The target is a putative nucleotidyltransferase from Halanaerobium.

Target sequence: MQSGGKMLNREEIEKKVVEYFSKYTEVSAVYIFGSFNMDRFNDNSDLDLALIYFEAADKFEKFNLKLEFMAGLEKLLGRNIDIVDFVSADLKLKHKILDGKLIYCTDQSRRVKLEKKAILNYIDMKRFYDIYEKKLGKGF

Starting binder sequence: VSEEYEVSEALRLIRQVKDSSSRKSLRALIRRFALVIQQIKDPKTKRKLNRAFFEAFLKAERRIRAARR

Folding the sequences together gives this model.
Amino acid sequence: MQSGGKMLNREEIEKKVVEYFSKYTEVSAVYIFGSFNMDRFNDNSDLDLALIYFEAADKFEKFNLKLEFMAGLEKLLGRNIDIVDFVSADLKLKHKILDGKLIYCTDQSRRVKLEKKAILNYIDMKRFYDIYEKKLGKGF
Amino acid sequence: VSEEYEVSEALRLIRQVKDSSSRKSLRALIRRFALVIQQIKDPKTKRKLNRAFFEAFLKAERRIRAARR
Repeated sequence: MQSGGKMLNREEIEKKVVEYFSKYTEVSAVYIFGSFNMDRFNDNSDLDLALIYFEAADKFEKFNLKLEFMAGLEKLLGRNIDIVDFVSADLKLKHKILDGKLIYCTDQSRRVKLEKKAILNYIDMKRFYDIYEKKLGKGF
Repeated sequence: VSEEYEVSEALRLIRQVKDSSSRKSLRALIRRFALVIQQIKDPKTKRKLNRAFFEAFLKAERRIRAARR
């Protein structure tokens, strides 16, 4: 699409993503993170999504869903889609996801529990690194 | 377009995952695989290919993570 043509703005992208996932009982929450929330986001940017899946989903089931969602959303939005499982993400990635935007949620209790665990673990990790850095500074 | 082409392409992508040395190439391969696999209608064939790709991808991820150490 040419510059200045009909482009989906962020609100339109969010609405389409929410509508898409509303058809899937396998997905409990969706975050948009990464470049979407930054000034550099444009028509060529990947869309970074993080998902909280239905609790019973195993790793292979989540992988099958990831493939389906990537293909379906690329067709709908005309751009590359990257999908991450929130539960399996490392702490730094979870923090980056939580700096993003929650756009869809059907299980608030599960989402809040997972977010609180991630936040507390991240705080503990930062406190460890802060202590380590102070010890290195004093050890010189 | 026959499903044989899609199956052949899926198998090629699985082989490329086994040879992948970067996270960038893995992300590209997953995207291409996602587009191909959605065109395969036979559920048994689709499941087998998804399983094979999934296992190759997990191995590649572990290999790439270890190499970054």

Every structure and outcome here comes from computation, with nothing measured in the lab.

What does F54I do in the binder's third helix?

Prediction: Binding diminishes sharply. In the parent sequence, F54 lies against target residues K59, F60 and F63, but with isoleucine the binder has no reliable placement. Both side chains are hydrophobic, so the two target rings probably need the reach and flat face of an aromatic partner. F54 stays.

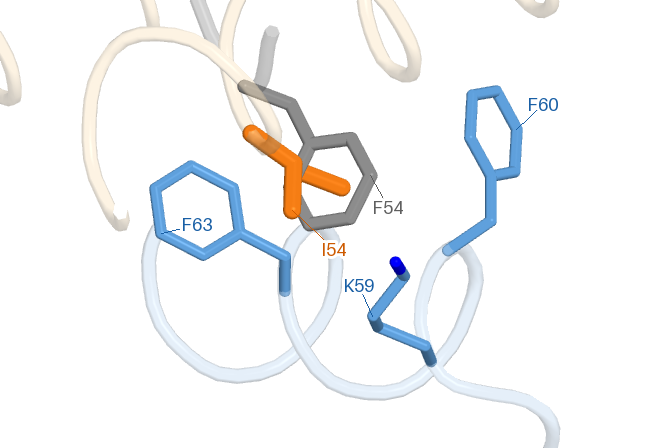
F54I beside target K59, F60 and F63, with the old side chain in gray, the new one in orange and target residues in blue. These views use one predicted model apiece and draw its polar contacts as dashes; the discussion ignores those that don't recur across predictions.

How does R27K, in the second helix, affect the binder?

Prediction: It boosts binding. R27 only grazes target D82, whereas K27 rests against it and forms a salt bridge with target D46. The charge is unchanged, so the shorter lysine may simply fit these acidic residues better. R27K joins the parent sequence.

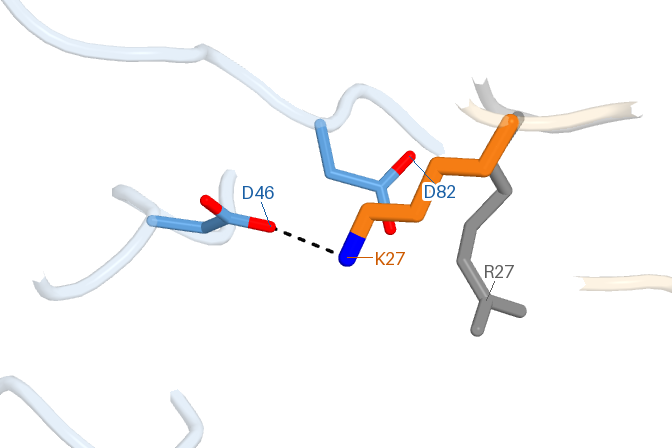
R27K with target D46 and D82.

What happens with F54D?

Prediction: This change greatly diminishes binding. The ring that met target K59, F60 and F63 is gone, and no dependable binding arrangement emerges. Aspartate could in principle pair with the lysine, but a small, charged group is likely a poor neighbor for two phenylalanines.

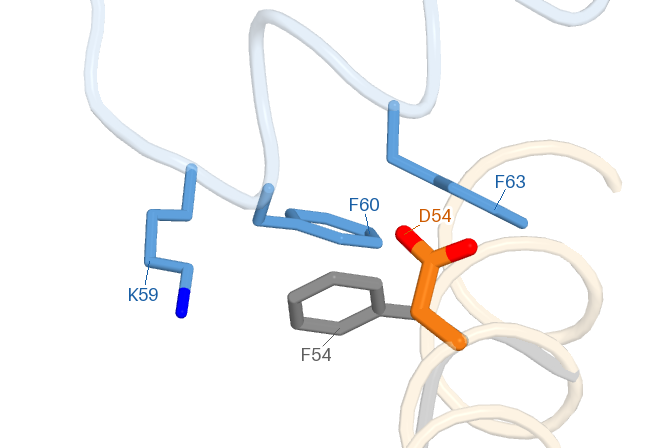
F54D laid onto the earlier design's pose, with target K59, F60 and F63.

What comes of shortening a side chain with I37V?

Prediction: Binding gets a boost. I37 only brushes target L67, and V37 makes no consistent contact with the target. Binder I30 also loses its packing on target F63 and L67, so the contacts do not explain the gain. I37V is carried forward.

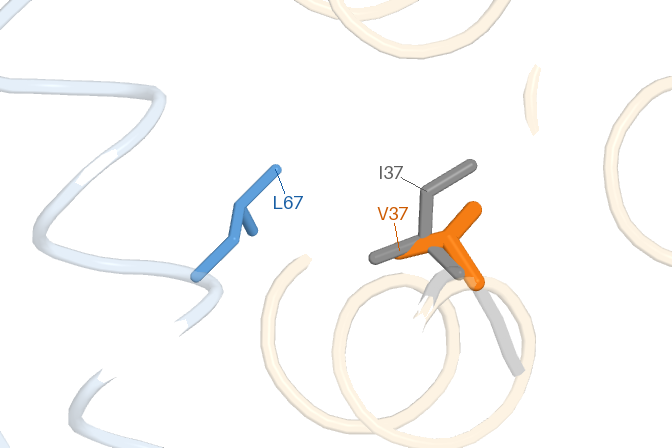
I37V near target L67.

How does the binder respond to R31P?

Prediction: Binding is heavily diminished. R31 forms a salt bridge with target E74 and both packs against and hydrogen-bonds to target N80. Proline touches only target M70, and binder K27 loses its packing on target D82. The missing polar links probably matter, and proline may also distort the helix because it lacks a backbone amide hydrogen.

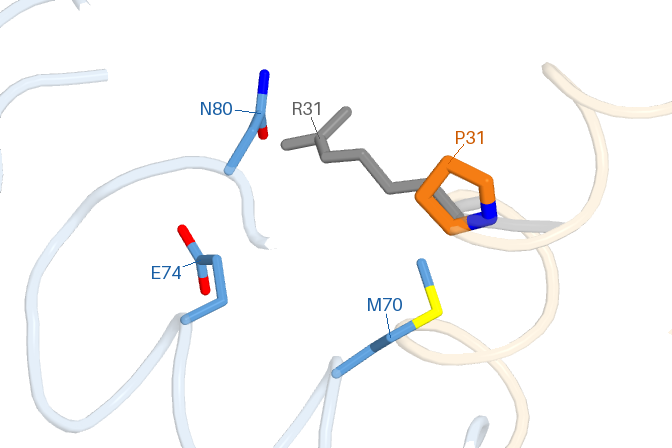
R31P with target M70, E74 and N80.

What is the effect of F33L?

Prediction: It diminishes binding by a wide margin. F33 sits against target L67, while the smaller leucine has no lasting target contact. Binder F53 picks up target L67 and binder F57 picks up target F63, but binder R47 and N50 lose packing on target F60 and L67, respectively. The ring may therefore help set how both helices sit.

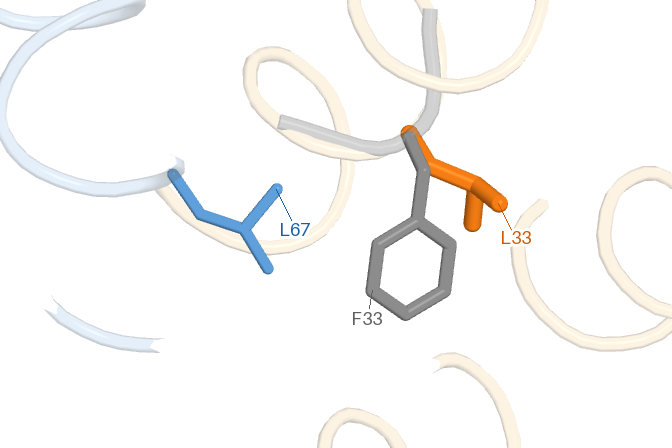
F33L beside target L67.

What if A34I and R51N are made together?

Prediction: The pair diminishes binding severely. In the parent sequence, A34 touches target L67 and R51 lies on target F60; the variant has no trustworthy placement. Isoleucine could crowd a tight spot and asparagine could cover too little of the ring, but this round cannot separate the two.

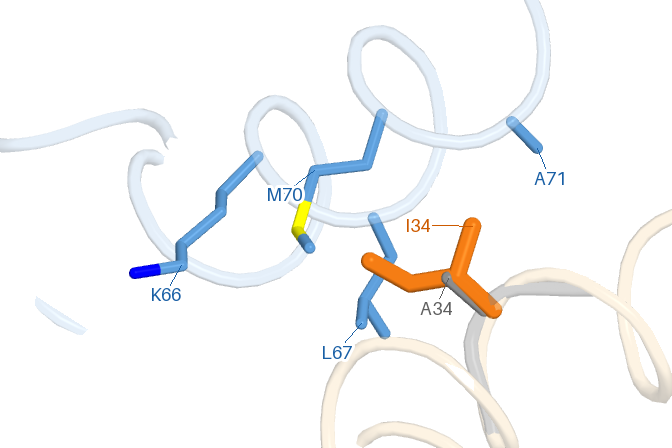
A34I laid onto the earlier design's pose, with target K66, L67, M70 and A71.

How does R51I fare?

Prediction: Binding falls steeply. Isoleucine still touches target F60, as arginine did, and binder F57 gains contact with target F63. However, binder R47 and N50 both come away from target F60, and N50 also leaves target L67. A short, branched side chain may support this end of the interface less well than a long one.

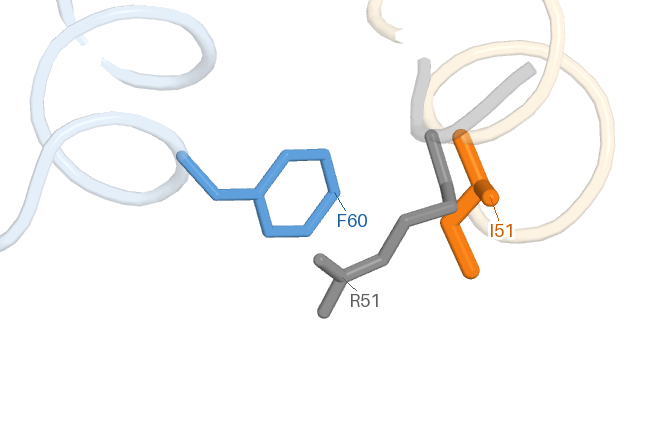
R51I with target F60.

And R51N on its own?

Prediction: It strongly diminishes binding. Asparagine keeps the contact with target F60, and binder N50 adds packing on target N64, so the contacts alone do not account for the drop. Arginine may offer the ring a broader surface or a favorable cation–π interaction. This variant retains a defined placement, which suggests that A34I contributed to its loss in the earlier pair.

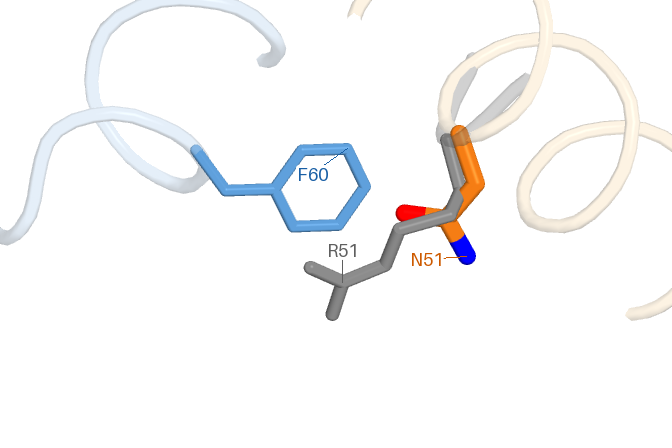
R51N beside target F60.

What follows from N50D?

Prediction: Binding is much diminished. N50 packs against target F60 and L67 and hydrogen-bonds to target N64. Aspartate keeps only the first of these contacts, although binder F57 now reaches target F63. The two side chains have nearly the same shape, so the likely costs are the lost hydrogen-bond donor and a negative charge among hydrophobic neighbors.

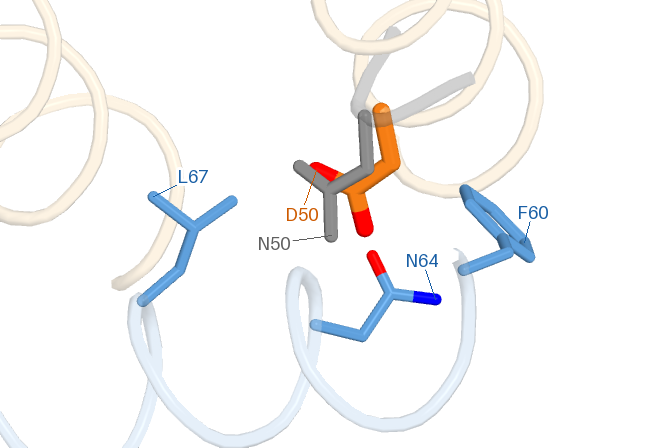
N50D with target F60, N64 and L67.

What do L35A and R51T do in combination?

Prediction: Together they diminish binding drastically. L35 had covered target A71 and E74, and R51 had covered target F60. With both shortened, the binder finds no convincing position. Each change could remove useful packing, but neither is tested alone.

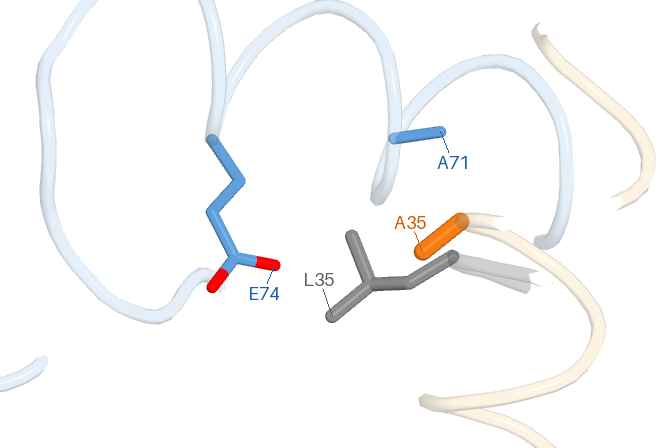
L35A with target A71 and E74.

Where does R51K leave the design?

Prediction: Binding is about the same. Lysine lies against target F60 just as arginine does. It shares the length and positive charge that isoleucine and asparagine lack, and either property could explain why it is tolerated. The parent sequence keeps R51.

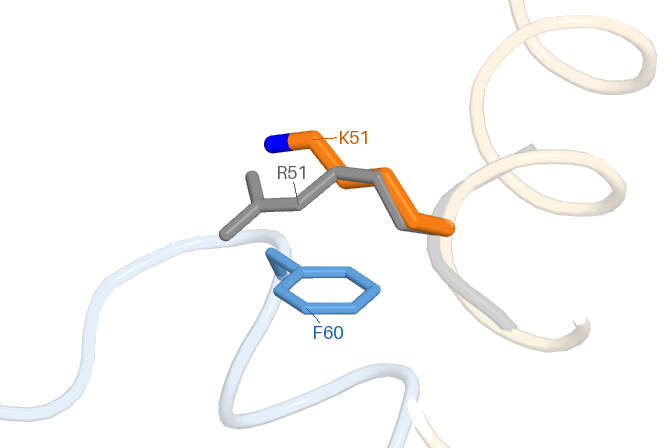
R51K against target F60.

What does K27G do?

Prediction: The change diminishes binding. In the current parent sequence, K27 packs against target D82 and makes its salt bridge there, rather than with target D46. Glycine holds no regular contact with the target. Losing the charge pair is a plausible cause, along with glycine's tendency to loosen a helix.

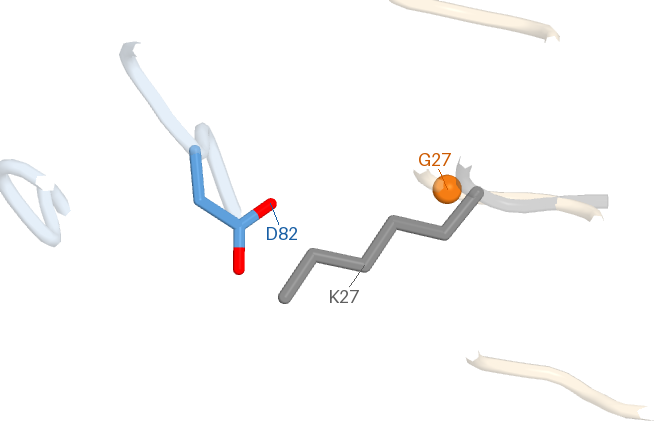
K27G near target D82.

How does Q38M play out?

Prediction: It leaves binding essentially unchanged. Q38 touches target A71, and methionine keeps that contact while extending to target K75. The extra packing seems to add little, and the change is not kept.

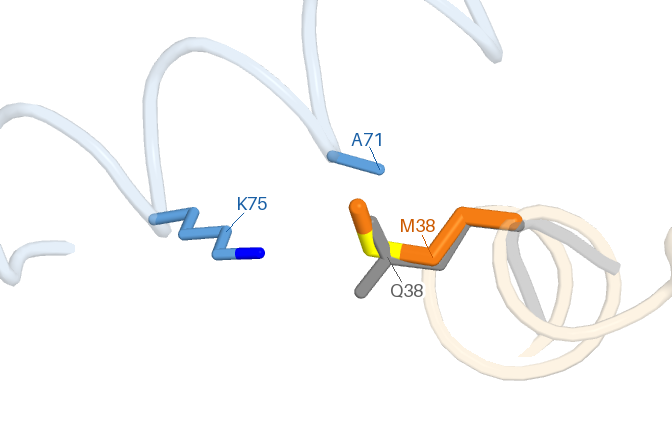
Q38M with target A71 and K75.

What about Q38A together with F57Y?

Prediction: This pair boosts binding. Alanine only skims target A71, where glutamine had packed, and neither ring at binder position 57 touches the target consistently. No new contact explains the gain. Alanine's preference for helices might help, but the credit cannot be assigned to either change. Both enter the parent sequence.

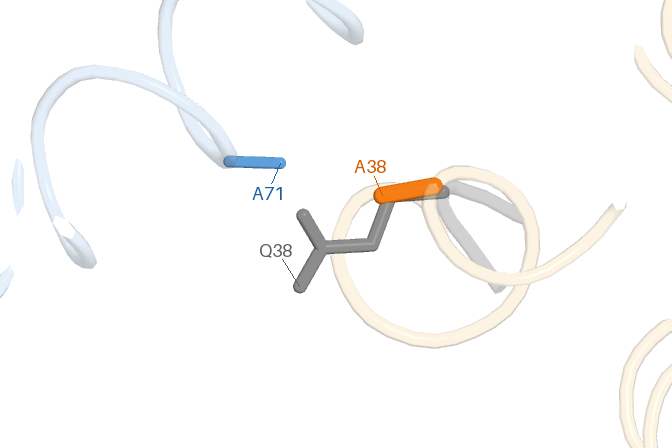
Q38A beside target A71.

What happens when N50D is paired with F54Y?

Prediction: Binding diminishes dramatically. Y54 preserves the phenylalanine's contacts with target K59, F60 and F63. D50 again stays on target F60 while losing target L67 and the hydrogen bond to target N64. N50D caused a large drop by itself in an earlier parent sequence, so it may be sufficient here, leaving the effect of tyrosine unresolved.

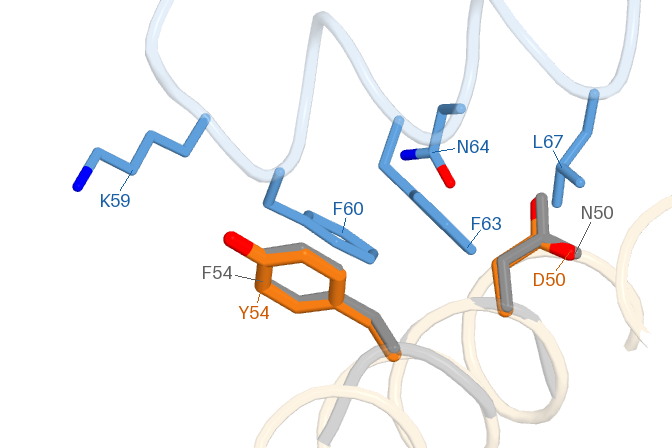
F54Y and N50D with target K59, F60, F63, N64 and L67.

How do A34S and R51Y work together?

Prediction: Binding holds roughly steady. S34 keeps alanine's contact with target L67, and Y51 keeps arginine's with target F60. Binder I30 and Y57 gain packing on target F63, while binder R31 loses it on target M70. Tyrosine is uncharged, so enough surface against the target ring may matter more than charge at position 51, though the two changes could be offsetting each other. Neither is kept.

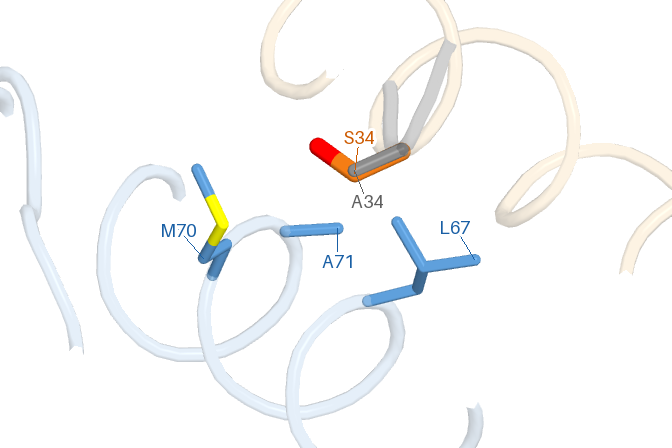
A34S with target L67, M70 and A71.

The best design overall comes from round 15 and carries R27K, I37V, Q38A and F57Y. It is predicted to bind far better than the starting sequence, with a confidently modelled interface.

Final binder sequence: VSEEYEVSEALRLIRQVKDSSSRKSLKALIRRFALVVAQIKDPKTKRKLNRAFFEAYLKAERRIRAARR

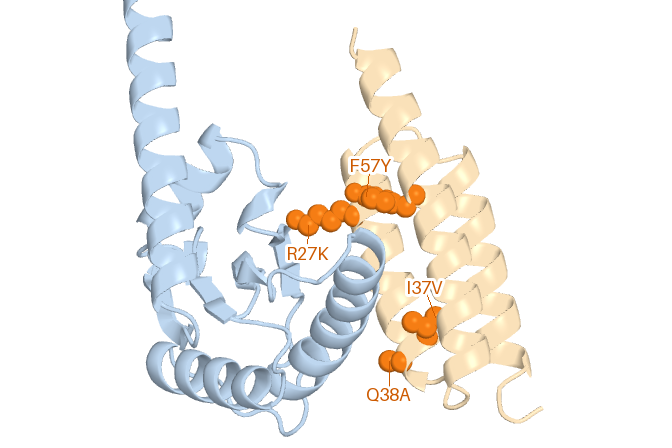
The whole final complex, with the target in pale blue, the binder in pale orange and side chains that differ from the start as orange spheres.

For this target, the predictions favor a binder that covers the hydrophobic helical surface formed by target F60, F63, L67 and M70. They favor phenylalanine at binder position 54, against target K59, F60 and F63, and at position 33, against target L67. Binder F53 and I30 add packing on target F63 and M70. Position 51 appears to need a long or aromatic side chain over target F60: arginine, lysine or possibly tyrosine. A small residue at 34 and leucine at 35 are reasonable to keep, although both were changed only in pairs.

Around that surface, the favored polar partners are binder N50 for target N64, binder R31 for target E74 and N80, and binder K27 for target D46 or D82. Positions 37 and 38 can be small, and the best design has tyrosine at 57. The predictions argue against aliphatic replacements for F33 or F54, aspartate at 50 or 54, isoleucine or asparagine at 51, proline at 31 and glycine at 27.